Engineer: The target is a putative toxin-antitoxin system toxin component of the PIN family, from Chloroflexota, and the binder is a nanobody.
Target sequence: MRVLLDTNILISYLLHPDSDSPVVQIVEAAVLGHFTLLLPEALLAELAARIATKPYLAQRIKPEQLAQLADILRDVAVTVPRIAQAIPAVTRDPKDDYLLAYALVGQADCLVTGDDDLLALGNRAGIAILSPRAFWETFSG
Starting binder: QVQLQESGGGLVQAGGSLRLSCAVSGIKIGKRRFYWYRQAPGKQRELVAIIYANGNTEYADSAKGRFTISRDNTKNTVYLQMDNLKPEDTAVYYCNAYYNGEAYWGQGTQVTVSS

Co-folded model of the target and the binder:
Amino acid sequence: MRVLLDTNILISYLLHPDSDSPVVQIVEAAVLGHFTLLLPEALLAELAARIATKPYLAQRIKPEQLAQLADILRDVAVTVPRIAQAIPAVTRDPKDDYLLAYALVGQADCLVTGDDDLLALGNRAGIAILSPRAFWETFSG
Amino acid sequence: QVQLQESGGGLVQAGGSLRLSCAVSGIKIGKRRFYWYRQAPGKQRELVAIIYANGNTEYADSAKGRFTISRDNTKNTVYLQMDNLKPEDTAVYYCNAYYNGEAYWGQGTQVTVSS
């Protein structure tokens, strides 16, 4: 199973890595190799930049936490190369368009997101768009 | 202050067993999740096993069926029982936990499995 995670899921994990939430369980399953995690080539750099530029994230997520996660993900994940083409504006949020494009190019079976606009699309081009809880219930069930 | 100290590593023949211990001080372990990681020479650190607050466990596919994570709250110690060891299990093994959002690591214990 090939799965793309919304960047916000990785941020939520880094904020509360010791919680029992579906978000933490999903990231742990990816790191354990229980499914194939797809990683857009620039995603880790974008994650680092977002954490550095948002004060509430920078205060709560130490650089060491991010560096450790990044090293592990580079090792276990399958990289999706940078999309050279312009990403179509299909939704009202460029981040959602980015996620859809990488899910399609990476041949994802699932896109996991908490974004209601993406979730409303349901199944798109053979990709199941699921909340963290819905994914975890399906995957662990 | 929270400290983790691994022990129980050593040299063992393939097919053998070892039990690693992670002695924890500064916090009670009973309602906390704990992790075992390993790092082989030239490789990235790899998550091997998790024990959750409720006692449930999860394992990497490479460890499932051979390794067992457990804890003893009276000794404040987390264990990794490693059975049917293979040369590819050769690594430094680290225990890890979070407390108040901070990650804590032990210094590691060397496991060497000879063929």
Everything said here about structure and binding is computed by a structure prediction model, not measured, and real binding may turn out differently.

Engineer: Numbering runs sequentially along each chain as shown. The first step makes one replacement in the starting binder, Y35L in CDR1. It exchanges an aromatic side chain with a hydroxyl for a smaller, purely nonpolar one. What happens?

Analyst: Predicted affinity decreases by a large margin, and the starting binder remains the incumbent. There, Y35 hydrogen bonds to the target's E28. With L35, the model no longer places the binder on the target with any confidence. A likely reason is that leucine has no polar group to offer the acidic E28.

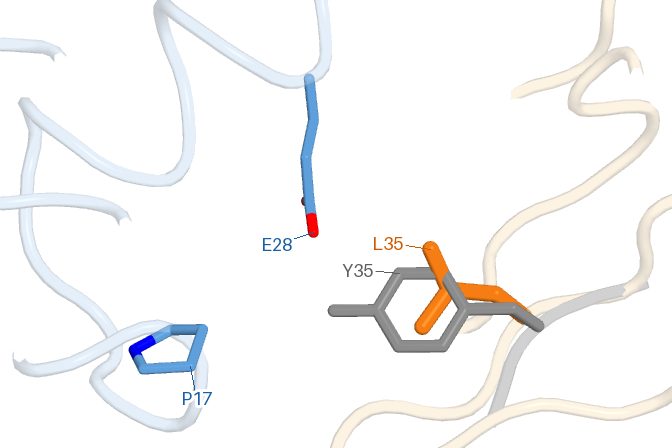
Close-up of Y35L, with the old side chain in gray, the new one in orange, and the target's P17 and E28 in blue. The close-ups each come from a single predicted structure, whose polar contacts are dashed; the text follows the consensus of the predictions, so the two can differ.

Engineer: The next step returns to Y35 and changes its CDR1 neighbor: R33F. A long, positively charged side chain becomes an aromatic, uncharged one.

Analyst: The calculation strongly disfavors it, so the incumbent stands. R33 is busy in the starting binder: its side chain hydrogen bonds to the backbone of the target's S19 and forms salt bridges with D20 and E28. None of this can be read for F33, because the model gives no reliable placement. Phenylalanine has no charge to set against two acids, which probably accounts for much of the loss.

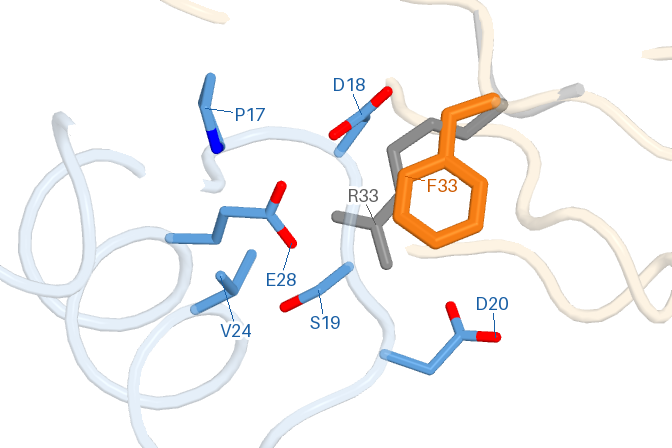
Close-up of R33F, with the variant laid onto the earlier design's pose, beside the target's P17, D18, S19, D20, V24 and E28.

Engineer: Now three replacements together: R33K in CDR1, with I50Y and Y52H in CDR2. Position 33 keeps its positive charge this time, while position 50 becomes aromatic and position 52 trades tyrosine for histidine.

Analyst: A large predicted loss, and the incumbent is unchanged. In it, I50 packs against the target's E28 and L32, Y52 hydrogen bonds to E28, and R33 makes the contacts already described. The triple variant has no dependable modelled interface. Lysine retains the charge, so charge loss at 33 cannot be the explanation here. Any of the three changes, or their combination, could be responsible.

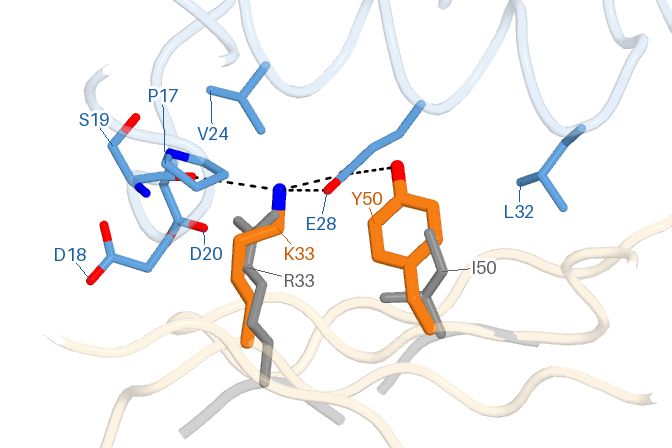
Close-up of R33K and I50Y, with the target's P17, D18, S19, D20, V24, E28 and L32.

Engineer: Position 33 again, alone: R33I, a branched nonpolar side chain in place of arginine.

Analyst: Predicted binding is far weaker, and R33 stays in the incumbent. The salt bridges to the target's D20 and E28 and the hydrogen bond to the backbone of S19 have no counterpart in a trustworthy pose. As with phenylalanine, the inference is that an uncharged, nonpolar side chain suits this acidic patch poorly.

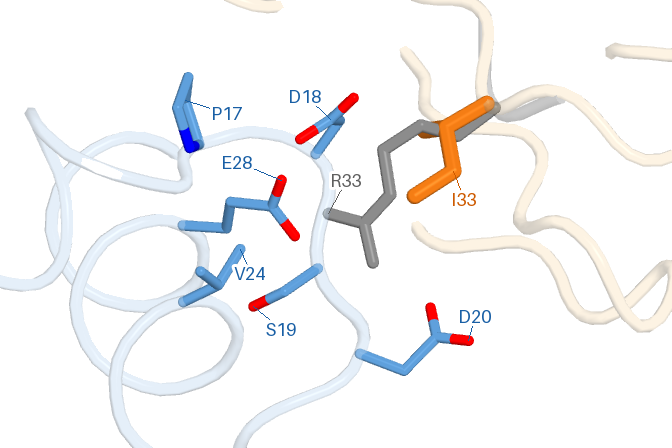
Close-up of R33I, with the variant laid onto the earlier design's pose, near the target's P17, D18, S19, D20, V24 and E28.

Engineer: And R33L, also alone? Leucine is nonpolar too, but branches differently from isoleucine.

Analyst: It is heavily disfavored by the calculation, and the incumbent holds. The same arginine contacts with S19, D20 and E28 are at stake, and once more no confident arrangement replaces them. The shape of the nonpolar side chain seems to matter less than the missing charge.

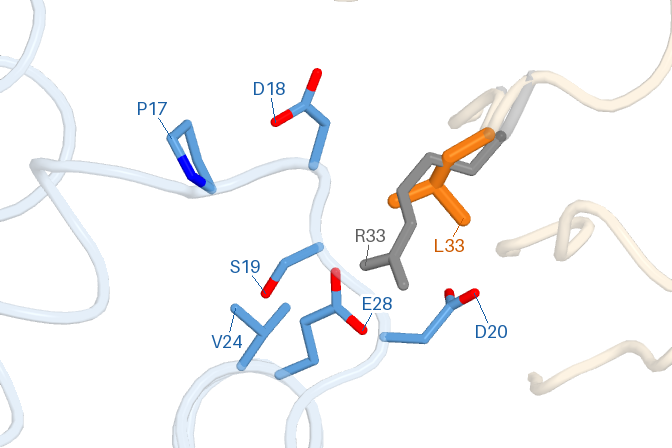
Close-up of R33L, with the variant laid onto the earlier design's pose, and the target's P17, D18, S19, D20, V24 and E28.

Engineer: The next step moves to CDR2 with a single replacement, A53K. A tiny side chain becomes a long, positively charged one.

Analyst: Predicted affinity increases, a plain gain, and A53K is carried forward in the new incumbent. A53 has no steady contact with the target, whereas K53 forms a salt bridge with D20. Elsewhere, the side chain of R33 gains a hydrogen bond to the backbone of D18. Opposite charges meeting at D20 are the likely source of the benefit.

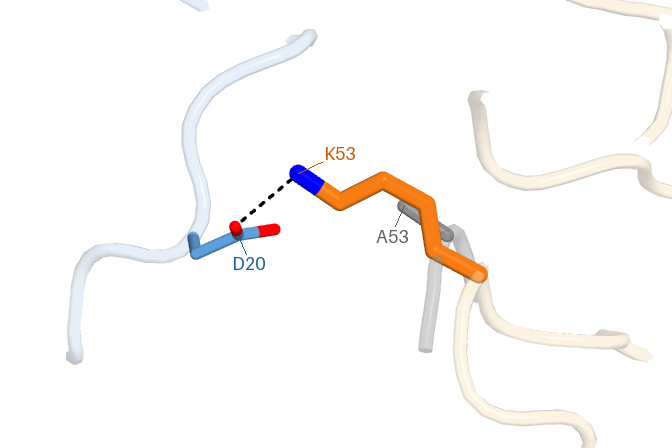
Close-up of A53K, with the target's D20.

Engineer: With K53 in place, three tyrosines change at once: Y35N in CDR1, Y59L in CDR2 and Y98L in CDR3.

Analyst: Predicted binding is much weaker, so all three tyrosines stay. In the incumbent, Y35 hydrogen bonds to and packs on the target's E28, the backbone of Y59 hydrogen bonds to H34, and Y98 packs on P17 and D18. The variant offers no interface the model stands behind. Asparagine is polar but much smaller than tyrosine, which may leave E28 poorly served, though the step cannot separate the three changes.

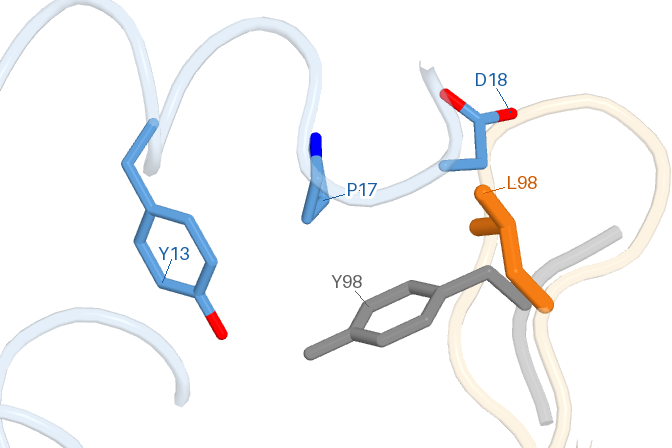
Close-up of Y98L, with the variant laid onto the earlier design's pose, and the target's Y13, P17 and D18.

Engineer: Another trio, on the same incumbent: R32H in CDR1, with Y98H and E102L in CDR3.

Analyst: A large predicted loss, with nothing carried forward. R32 has no steady contact to lose. Y98 packs on the target's P17 and D18, and E102 forms a salt bridge with K62, which an uncharged leucine cannot do. The model finds no convincing pose for the variant, and the contacts do not show which replacement is to blame.

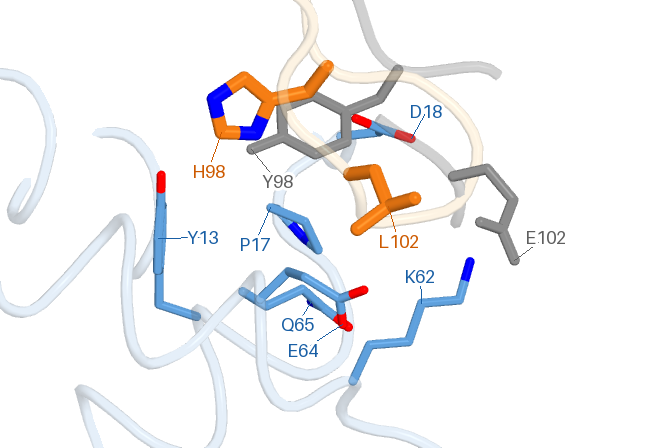
Close-up of Y98H and E102L, with the target's Y13, P17, D18, K62, E64 and Q65.

Engineer: E102L comes back in different company: E58A in CDR2, with E102L and A103M in CDR3. Two acidic side chains disappear and one small side chain becomes long and nonpolar.

Analyst: The calculation favors this set by a wide margin, so E58A, E102L and A103M join A53K in the incumbent. E58 packs on the target's H34, while A58 only grazes L32. E102 gives up its salt bridge with K62, and L102 packs on E64 and Q65 instead. A103 has no steady contact, but M103 packs on Q68 and I72, and its backbone hydrogen bonds to Q68.

The framework shifts as well. Y37 now packs on I72, R45 forms a salt bridge with D71, and the side chain of Q44 hydrogen bonds to the backbone of R74 while losing its packing on D71. R33 loses its side-chain hydrogen bonds to the backbones of P17 and D18. Nonpolar contact between M103 and I72 plausibly helps, but the gain belongs to the set. E102L also appears in the failed trio, so its effect evidently depends on what accompanies it.

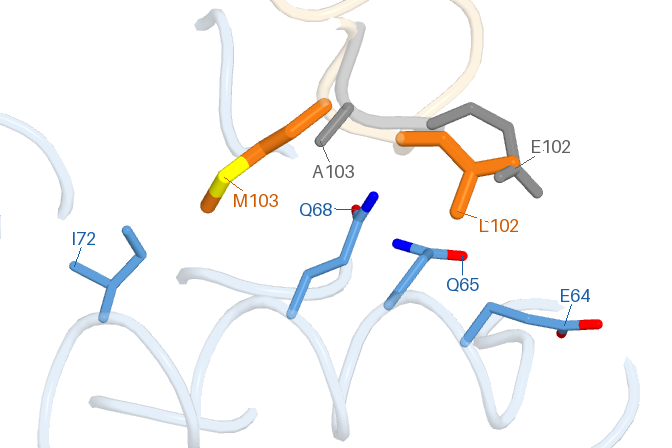
Close-up of E102L and A103M, with the old binder laid onto the new pose, and the target's E64, Q65, Q68 and I72.

Engineer: From that incumbent, the next step combines R33P and Y35V in CDR1 with Y52P in CDR2.

Analyst: Predicted affinity falls steeply, and the incumbent is kept. R33 there packs on the target's D18, hydrogen bonds through its side chain to the backbone of S19, and forms salt bridges with D20 and E28. Y35 hydrogen bonds to and packs on E28, which Y52 touches only lightly. No credible pose survives the three changes. Proline and valine supply neither the charge of R33 nor the hydroxyl of Y35, a probable factor, although the individual shares are unknown.

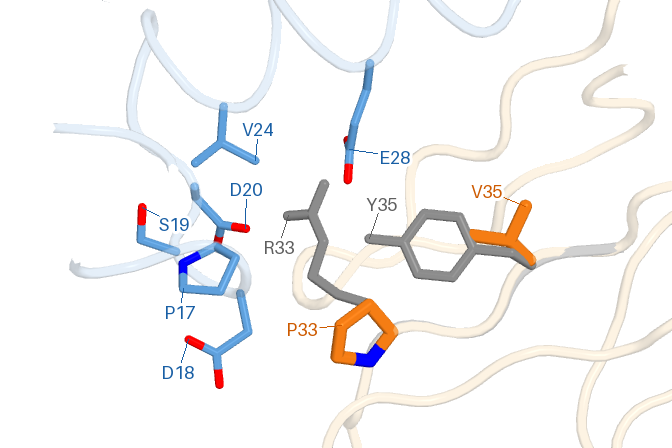
Close-up of R33P and Y35V, with the variant laid onto the earlier design's pose, and the target's P17, D18, S19, D20, V24 and E28.

Engineer: Now a single CDR3 replacement, N100D, which adds a negative charge at nearly the same size.

Analyst: Predicted affinity is essentially unchanged, so N100 stays. It makes only slight contact with the target's K62, whereas D100 forms a salt bridge with K62 and a backbone hydrogen bond to it. On paper that is a richer set of contacts, and they do not explain why no gain follows.

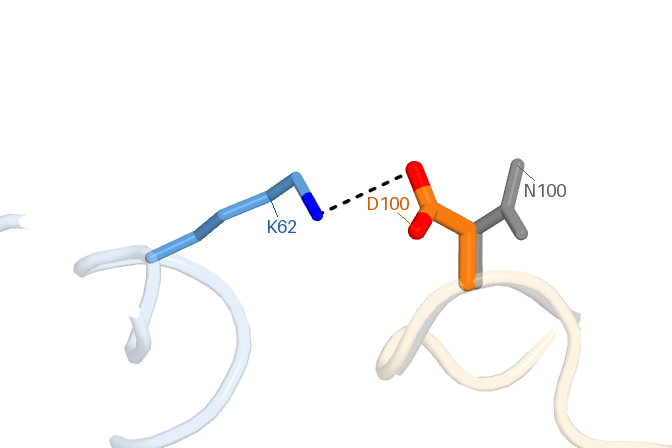
Close-up of N100D, with the target's K62.

Engineer: Y98V, also alone in CDR3, replaces an aromatic side chain with a small nonpolar one.

Analyst: The calculation sees no real difference, and Y98 remains in the incumbent. Y98 hydrogen bonds to the target's Y13 and packs on Y13 and P17. V98 keeps only the packing on P17, while the side chain of R33 gains a hydrogen bond to the P17 backbone. Valine is still nonpolar enough to sit against proline, which may help offset what is lost at Y13.

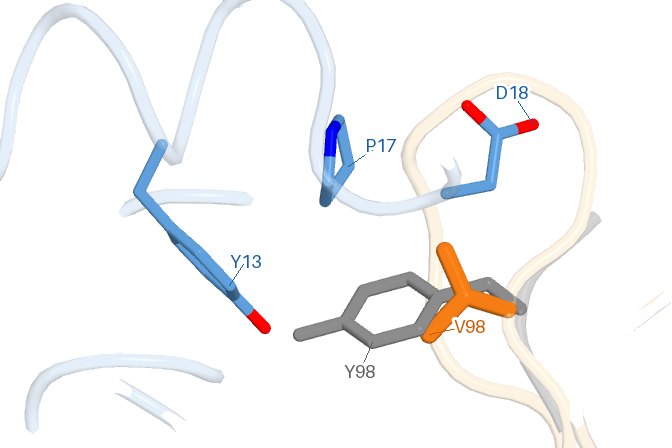
Close-up of Y98V, with the target's Y13, P17 and D18.

Engineer: The next step groups R33L and Y35F in CDR1 with A58P in CDR2. Y35F is a narrow change, since it keeps the aromatic ring and removes the hydroxyl.

Analyst: Predicted binding weakens drastically, and the incumbent stays as it is. R33 and Y35 hold the same contacts with the target's D18, S19, D20 and E28 as before, and A58 only brushes L32. The variant has no pose worth interpreting. Losing the arginine's charge is a likely contributor, given that R33L alone also fails in the starting binder. What Y35F or A58P adds cannot be told.

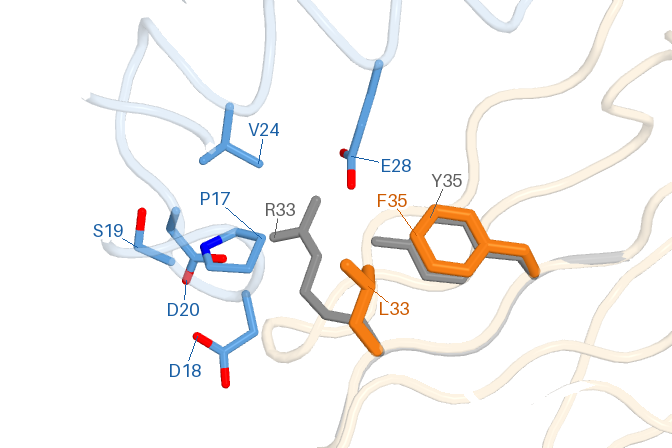
Close-up of R33L and Y35F, with the variant laid onto the earlier design's pose, and the target's P17, D18, S19, D20, V24 and E28.

Engineer: Three replacements again: R32H in CDR1, N56S in CDR2 and N100D in CDR3.

Analyst: Predicted affinity holds level, so none is adopted. Positions 32 and 56 have no steady target contact before or after. D100 again gains a salt bridge and a backbone hydrogen bond to the target's K62. Meanwhile R33 loses its salt bridge with D20 and gains a side-chain hydrogen bond to the backbone of P17. The loss at D20 may cancel the gain at K62, but N100D brings no benefit alone either.

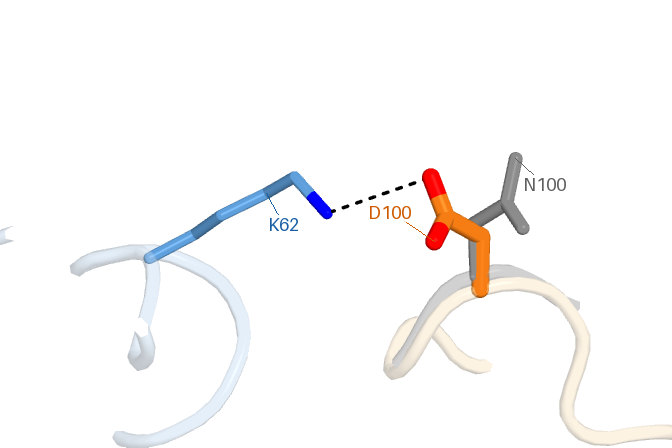
Close-up of N100D, with the target's K62.

Engineer: Next is Y52E alone in CDR2, an acidic side chain in place of an aromatic one.

Analyst: A plain predicted gain, and Y52E enters the incumbent. Y52 barely meets the target's E28, while E52 hydrogen bonds to Q25. The cost is a negative charge close to D20, which should be unfavorable in itself. Around it, R33 adds a backbone hydrogen bond to D18 and packing on S19, and the backbone of K53 hydrogen bonds to D20. Q44 loses its hydrogen bond to the backbone of R74. The polar match with Q25 probably helps, though the contacts do not settle how the balance comes out favorable.

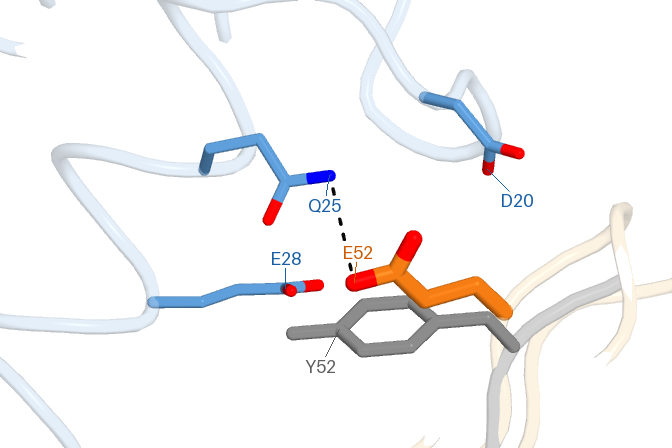
Close-up of Y52E, with the target's D20, Q25 and E28.

Engineer: Which design is best overall, and what does it carry?

Analyst: The best is this incumbent, with A53K, E58A, E102L, A103M and Y52E. It is predicted to bind far more strongly than the starting binder, through an interface modelled with confidence.
Final binder: QVQLQESGGGLVQAGGSLRLSCAVSGIKIGKRRFYWYRQAPGKQRELVAIIEKNGNTAYADSAKGRFTISRDNTKNTVYLQMDNLKPEDTAVYYCNAYYNGLMYWGQGTQVTVSS

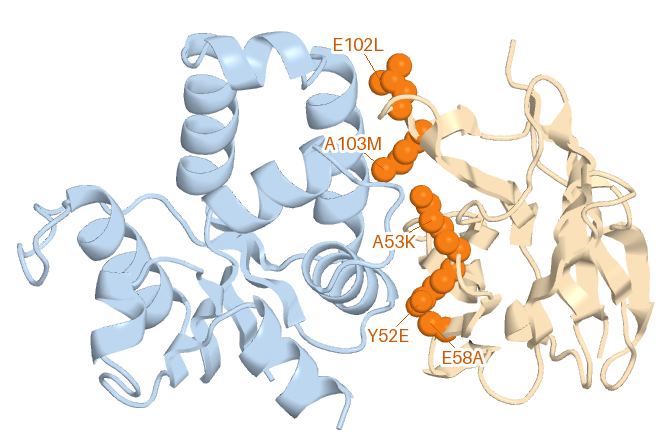
The whole final complex, with the target in pale blue, the binder in pale orange, and the side chains that differ from the start as orange spheres.

Engineer: What does this target want from a binder, then?

Analyst: The predictions favor positive charge facing the target's acidic D20 and E28. Arginine at 33 is the clearest case: phenylalanine, isoleucine and leucine each fail there alone. Lysine and proline fail only in combinations, so their own effects remain open. Lysine at 53 adds a second positive charge beside D20 and helps by itself.

Position 35 favors tyrosine, which meets E28 with both a hydroxyl and a ring. Leucine fails alone, while asparagine, valine and phenylalanine fail only alongside other changes. At 52, a polar side chain that reaches Q25 is favored, and glutamate does this despite lying near D20. Histidine and proline there are seen only in failed groups.

Along the helical surface around Q65, Q68 and I72, the predictions favor nonpolar side chains from CDR3, with leucine at 102 and methionine at 103. That lesson comes from a set that includes E58A, so the credit is shared.

Position 98 is more forgiving, since valine does about as well as tyrosine, though leucine and histidine appear only in failed groups. Position 100 gains nothing from an added acid, even with a new salt bridge to K62. So the things to avoid are nonpolar replacements at 33, leucine at 35, and the assumption that every extra contact improves predicted binding.